Client: Which surface does this antibody Fv cover? Its target is the C-terminal domain of the RNA polymerase alpha chain from Bacteroidota.

The target sequence: MKTEESNSPFGKLGNPARRALANAGITSLLELSKLTEKEFLHFHGVGKSSVPIVKEKMKEKGLGFRE

The starting design: VH: EVQLVESGGGLVKPGGSLRLSCAASGFTFSNYRMHWVRQTPEKRLEWVATIINDLPTTYFPDSVKGRFTISRDNAKNSLYLQMNSLRAEDTAVYYCARLFAQIDPPPDRYIDVWGQGTTVTVSS VL: DIVMTQTPLSLSVTPGQPASISCKSSQRLVDEDGTTYLNWYLQKPGQSPQLLIYYVSNRASGVPDRFSGSGSGTDFTLKISRVEAEDVGVYYCMQDADLLYTFGGGTKVEIK

Consultant: It covers a patch of short helices and connecting loops, where hydrophobic side chains and exposed backbone lie among charges of both signs. The structures are predicted, and every binding outcome is computed from them, not measured. HC and LC mark the antibody's heavy and light chains, each numbered sequentially rather than by an antibody scheme.

Client: What does HC D54T do in CDR-H2?

Consultant: It is predicted to weaken binding. In the starting design, HC D54 rests against target F43 and H44 and hydrogen bonds to both the backbone and side chain of H44. Threonine is uncharged and branches near the backbone, so it may not reproduce those bonds, though the variant cannot be placed reliably enough to tell. The starting design remains the current lead.

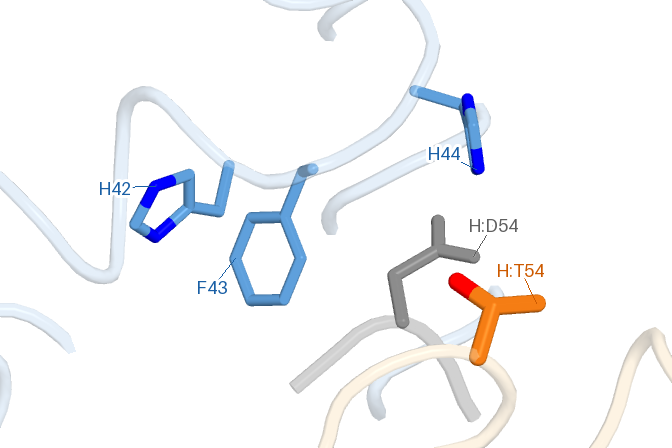
HC D54T beside target H42, F43 and H44, with the old side chain gray, the new one orange and target residues blue. Each close-up shows one of several predicted models, with close polar atoms joined by dashes; the text goes by what most predictions agree on, which may be fewer bonds.

Client: And HC D54T/I103T, which adds a mutation in CDR-H3?

Consultant: Predicted binding is far weaker, and no dependable arrangement emerges. HC I103 normally nestles among target F10, R18, A22 and T27. A smaller, more polar threonine would probably cover that patch poorly, but this step does not test it alone.

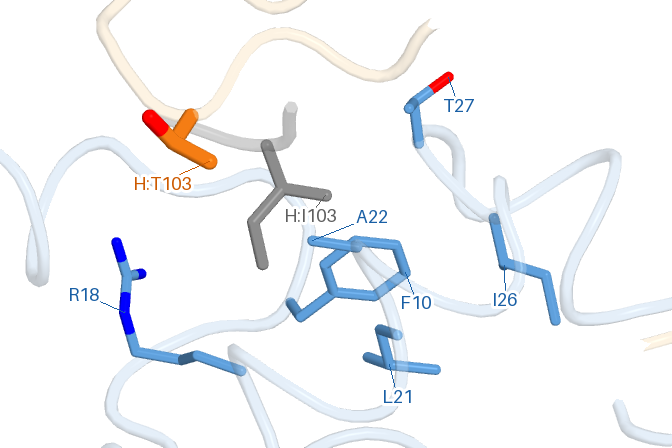
HC I103T, laid onto the earlier pose, near target F10, R18, A22 and T27.

Client: How does HC R109G, further along CDR-H3, fare?

Consultant: The modelled interface deteriorates sharply. The arginine hydrogen bonds to target T27 and forms a salt bridge with target E31. The variant's placement is uncertain, but glycine has no side chain to supply either interaction.

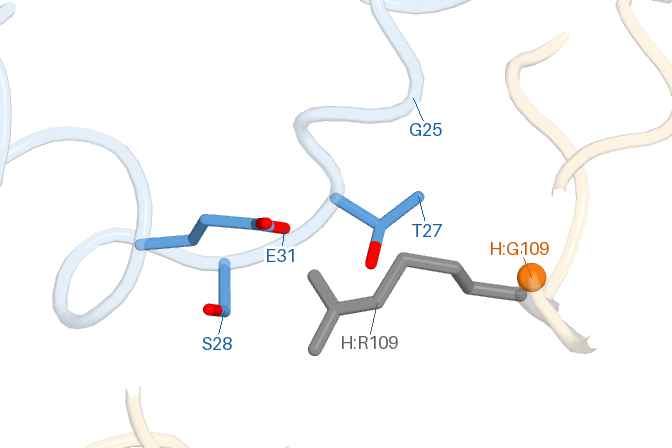
HC R109G, superimposed on the earlier pose, with target G25, T27, S28 and E31.

Client: What about HC I103D/P105Y?

Consultant: The pair is predicted to be very damaging, leaving no trustworthy pose. Aspartate puts a charge where HC I103 meets nonpolar target F10 and A22, while tyrosine replaces a compact proline lying against target N7. The cost of burying charge, a change in loop shape, or both could be responsible.

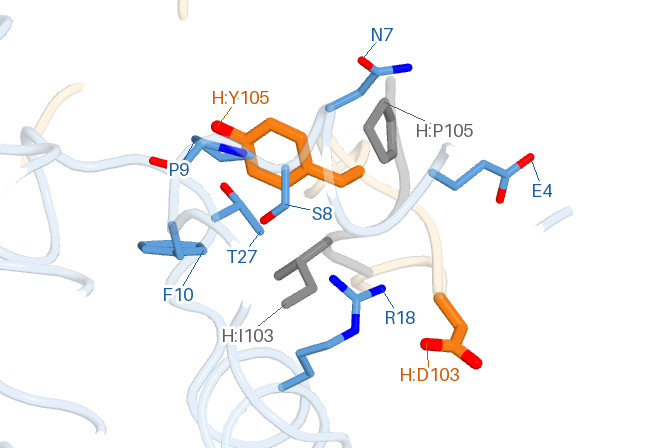
HC I103D/P105Y, laid onto the earlier pose, near target N7, F10, R18 and T27.

Client: What happens with HC T57L/LC L99R, in CDR-H2 and CDR-L3?

Consultant: Predicted binding is stronger, and both mutations enter the current lead. HC T57 hydrogen bonds to target E39, whereas leucine lies against E39 and F43, offering a nonpolar partner to the aromatic ring. LC L99 touches target E31 and K34; arginine gives up the E31 contact but stays against K34 and hydrogen bonds to its backbone. Nearby, HC L55 takes over contact with target H42 from HC P56, and LC D31 loses touch with target L30. Either mutation, or both, could account for the gain.

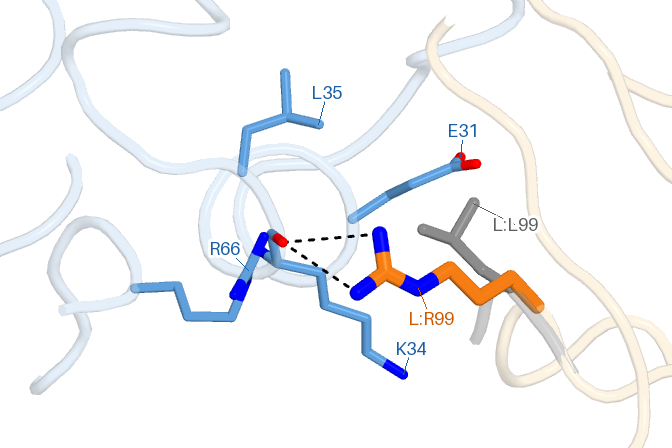
LC L99R with target E31, K34, L35 and R66.

Client: How does HC P105G compare with that lead?

Consultant: It is predicted to bind much more weakly. In the current lead, this proline contacts target T3, N7 and S8; with glycine, the docking is unresolved. Losing the ring removes contact surface and plausibly loosens CDR-H3.

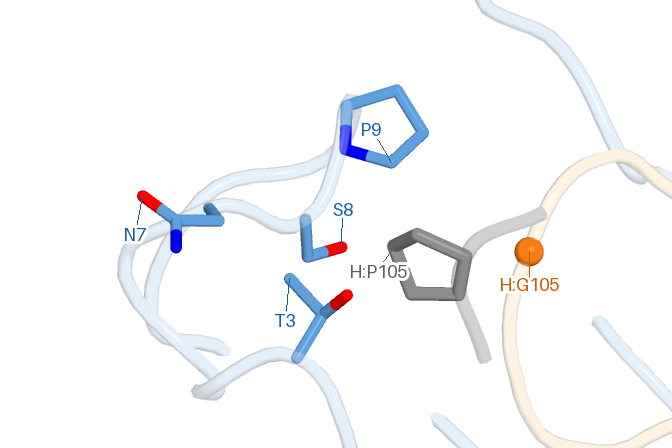
HC P105G, superimposed on the earlier pose, beside target T3, N7, S8 and P9.

Client: And HC N31S in CDR-H1?

Consultant: It is predicted to be tolerated, with no clear change, so the current lead stands. The asparagine touches and hydrogen bonds to target N23, which the shorter serine only grazes. That bond apparently contributes little, perhaps because water can substitute for it.

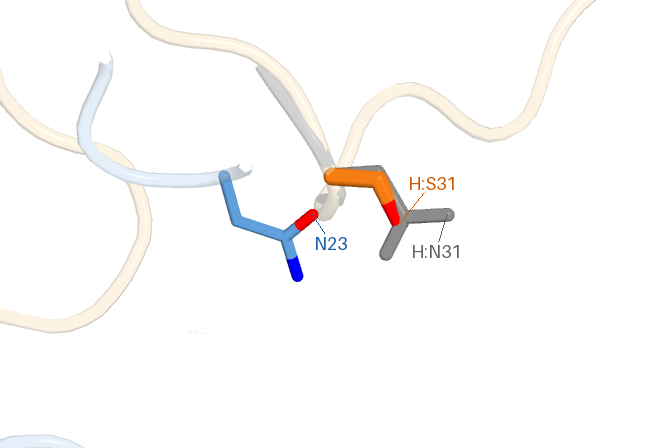
HC N31S next to target N23.

Client: What does HC D108S do in CDR-H3?

Consultant: Predicted binding is about the same, and the mutation is not kept. Both aspartate and serine make only glancing contact with target T27, and neighboring HC R109 loses some packing against that threonine. The negative charge here seems dispensable.

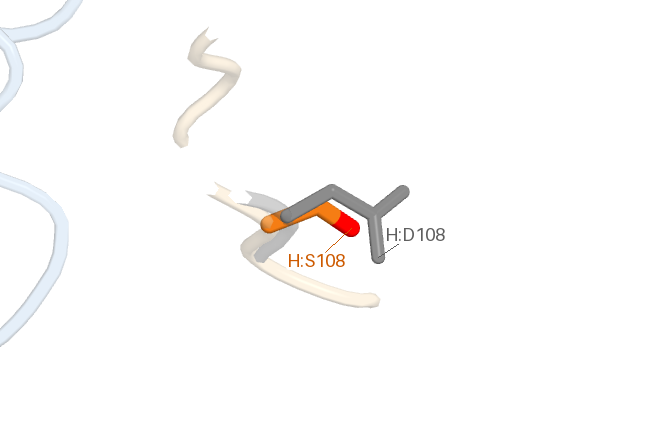
HC D108S, with no target residue close enough to be drawn.

Client: And HC D108I at the same position?

Consultant: This one is predicted to strengthen binding and joins the current lead. The contacts do not explain why: isoleucine also scarcely reaches target T27, and HC R109 loses the same packing. Since serine removes the charge without a gain, isoleucine's branched, hydrophobic shape may help support the loop.

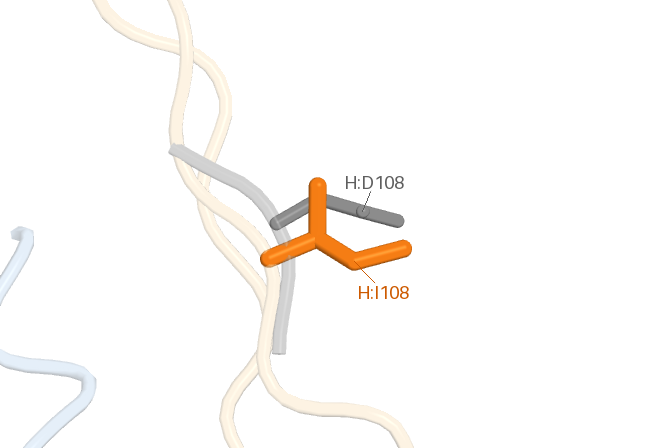
HC D108I, with no target residue near enough to appear.

Client: What is the outcome for HC A101Y?

Consultant: Predicted binding is much weaker, with no reliable placement. This CDR-H3 alanine sits against target G25, where the absence of a side chain allows a close approach. There is probably no room for a tyrosine ring.

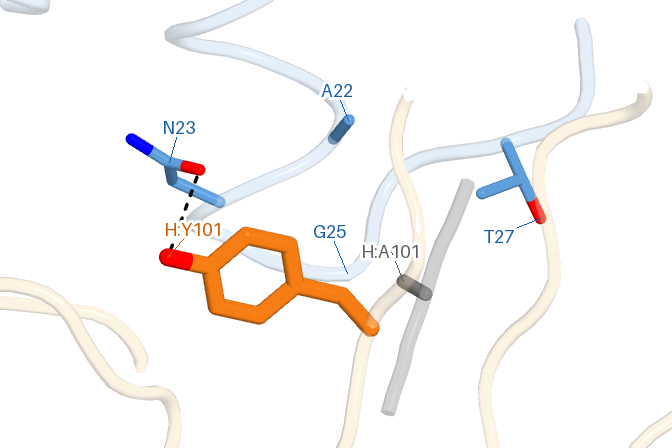
HC A101Y with target A22, N23, G25 and T27.

Client: How about HC D104T?

Consultant: The modelled interface deteriorates. The aspartate forms a salt bridge from CDR-H3 to R18 on a target helix, while threonine finds no consistent partner. Losing that charge pair is the likely cost.

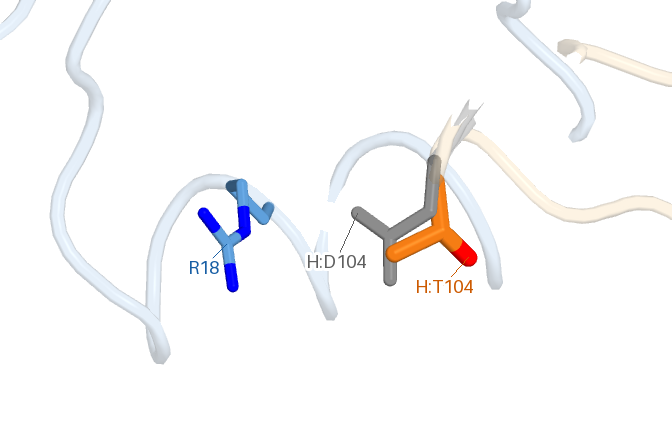
HC D104T beside target R18.

Client: What follows from HC Y32F in CDR-H1?

Consultant: The variant is predicted to bind more weakly. Either ring only brushes target N23, so the contacts offer no explanation. The missing hydroxyl might matter within the antibody itself.

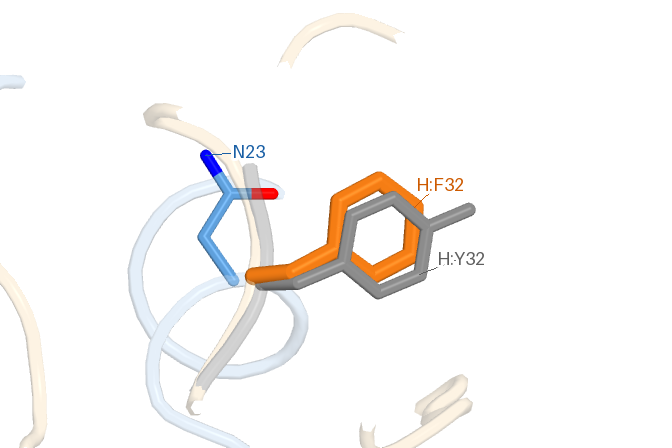
HC Y32F beside target N23.

Client: And the combination HC D104T/R109Q?

Consultant: It is predicted to weaken binding greatly, and its pose is uncertain. Neutral side chains replace those forming salt bridges to target R18 and E31. HC D104T is already unfavorable alone, and glutamine probably adds to the loss, since it can hydrogen bond but cannot pair charges.

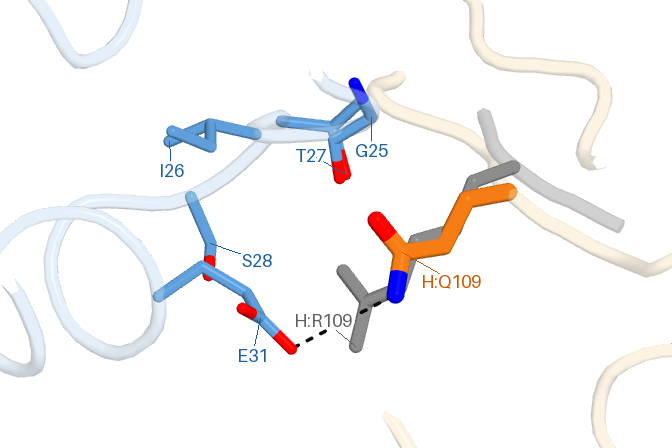
HC R109Q with target G25, T27, S28 and E31.

Client: What does HC R109H give?

Consultant: Predicted binding is far weaker. Histidine keeps the hydrogen bond to target T27 and lies against it, but the salt bridge to target E31 disappears. Histidine is shorter and mostly neutral, which suggests that holding T27 is insufficient without a positive charge reaching E31.

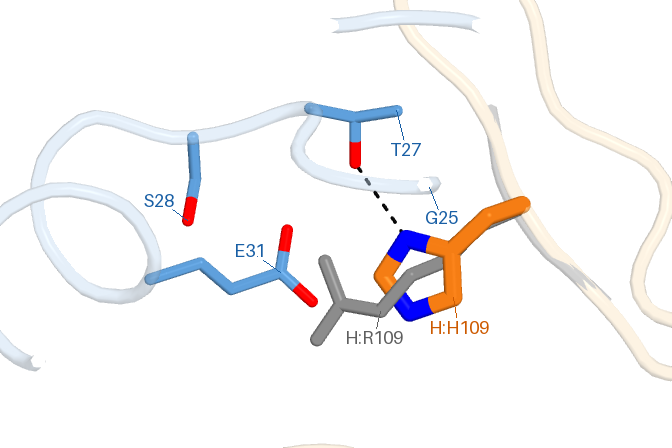
HC R109H near target G25, T27, S28 and E31.

Client: How does LC A97V in CDR-L3 fare?

Consultant: The modelled interface improves, and the current lead takes on the valine. Like alanine, it has only marginal contact with target L30. However, in CDR-L1, LC D31 now settles against target L30 and LC E32 against target L29. The extra bulk may act indirectly by adjusting how that neighboring loop sits.

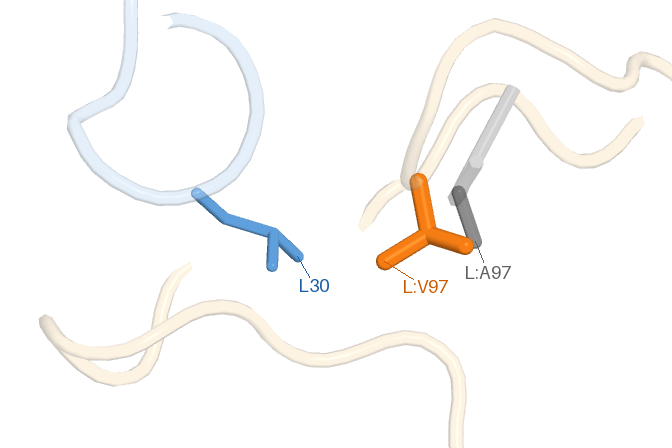
LC A97V beside target L30.

Client: What about HC L55P/R109K?

Consultant: Together they are predicted to be tolerated, with binding essentially unchanged, and neither is carried forward. Lysine preserves the salt bridge to target E31 but loses arginine's contacts with T27. Proline keeps leucine's contact with target H42 and adds F43, while LC D31 and E32 both pick up target S28. This fits a need for positive charge at HC 109, although the new contacts could be masking a cost of lysine.

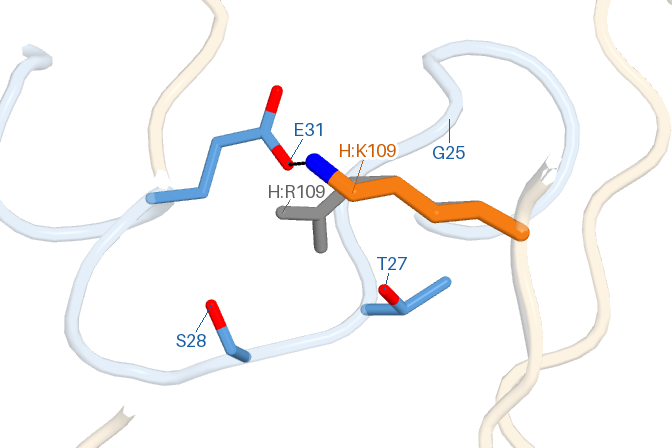
HC R109K with target G25, T27, S28 and E31.

Client: And HC R109Y?

Consultant: That step is predicted to be severely damaging, and the complex has no well-defined arrangement. Tyrosine might in principle replace arginine's packing and hydrogen bond at target T27, but it offers no charge to target E31. That is consistent with the other neutral replacements here.

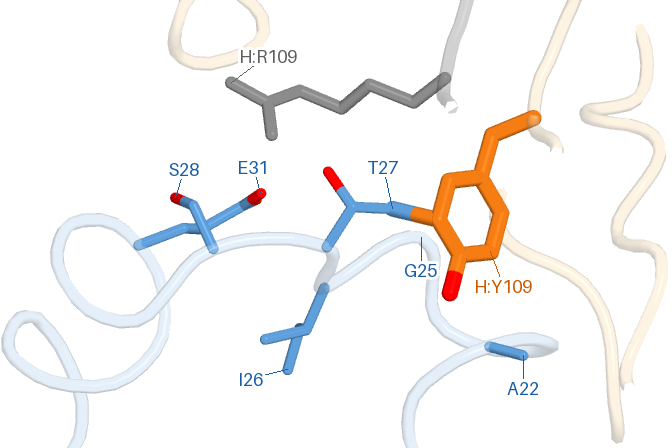
HC R109Y near target A22, G25, T27 and E31.

Client: What does HC R33Q do in CDR-H1?

Consultant: The variant is predicted to bind far more weakly. HC R33 makes a backbone-to-backbone hydrogen bond with target N23, lies along A24 and G25, bonds to the G25 backbone and forms a salt bridge with E31. Glutamine retains only the A24 contact. LC R99 leaves the like-charged target R66 and pairs with target E31, while LC E32 loses its packing against target L29. The replacement salt bridge apparently cannot make up for these losses.

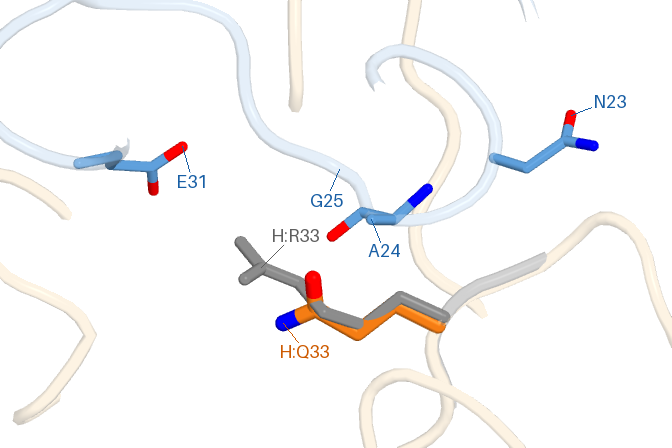
HC R33Q with target N23, A24, G25 and E31.

Client: Which design ranks highest overall?

Consultant: The one carrying HC T57L/D108I and LC A97V/L99R. It is predicted to bind much more tightly than the starting design, with moderate confidence in the modelled interface.

Its sequence: VH: EVQLVESGGGLVKPGGSLRLSCAASGFTFSNYRMHWVRQTPEKRLEWVATIINDLPLTYFPDSVKGRFTISRDNAKNSLYLQMNSLRAEDTAVYYCARLFAQIDPPPIRYIDVWGQGTTVTVSS VL: DIVMTQTPLSLSVTPGQPASISCKSSQRLVDEDGTTYLNWYLQKPGQSPQLLIYYVSNRASGVPDRFSGSGSGTDFTLKISRVEAEDVGVYYCMQDVDRLYTFGGGTKVEIK

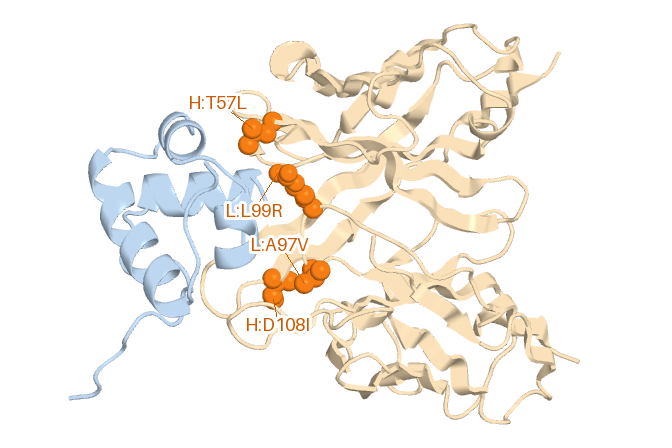
The whole final complex, with the target pale blue, the binder pale orange and the side chains of HC T57L/D108I and LC A97V/L99R as orange spheres.

Client: So what does this target want from a binder?

Consultant: The predictions favor matched charges around a closely fitted target loop. Target E31 calls for arginine at HC 33, which also grips that loop's backbone, and a long positive side chain at HC 109. Target R18 is best met by aspartate at HC 104. Beside these, the favored residues are a small alanine at HC 101, a hydrophobic isoleucine at HC 103 and a rigid proline at HC 105.

Toward the edges, the models favor HC L57 by target F43 together with LC R99 by target K34, plus branched nonpolar residues at HC 108 and LC 97, probably as loop supports. LC E32 bonds to the backbone of target L29 and L30, and LC D33 pairs with target K61, though neither is varied. HC Y32 is preferred to phenylalanine, and HC D54 to threonine in the starting design, although the aspartate's contacts do not persist in the final model.

The predictions argue against neutralizing the heavy chain's salt bridges, crowding target G25, making HC 103 polar, or replacing HC P105 with glycine.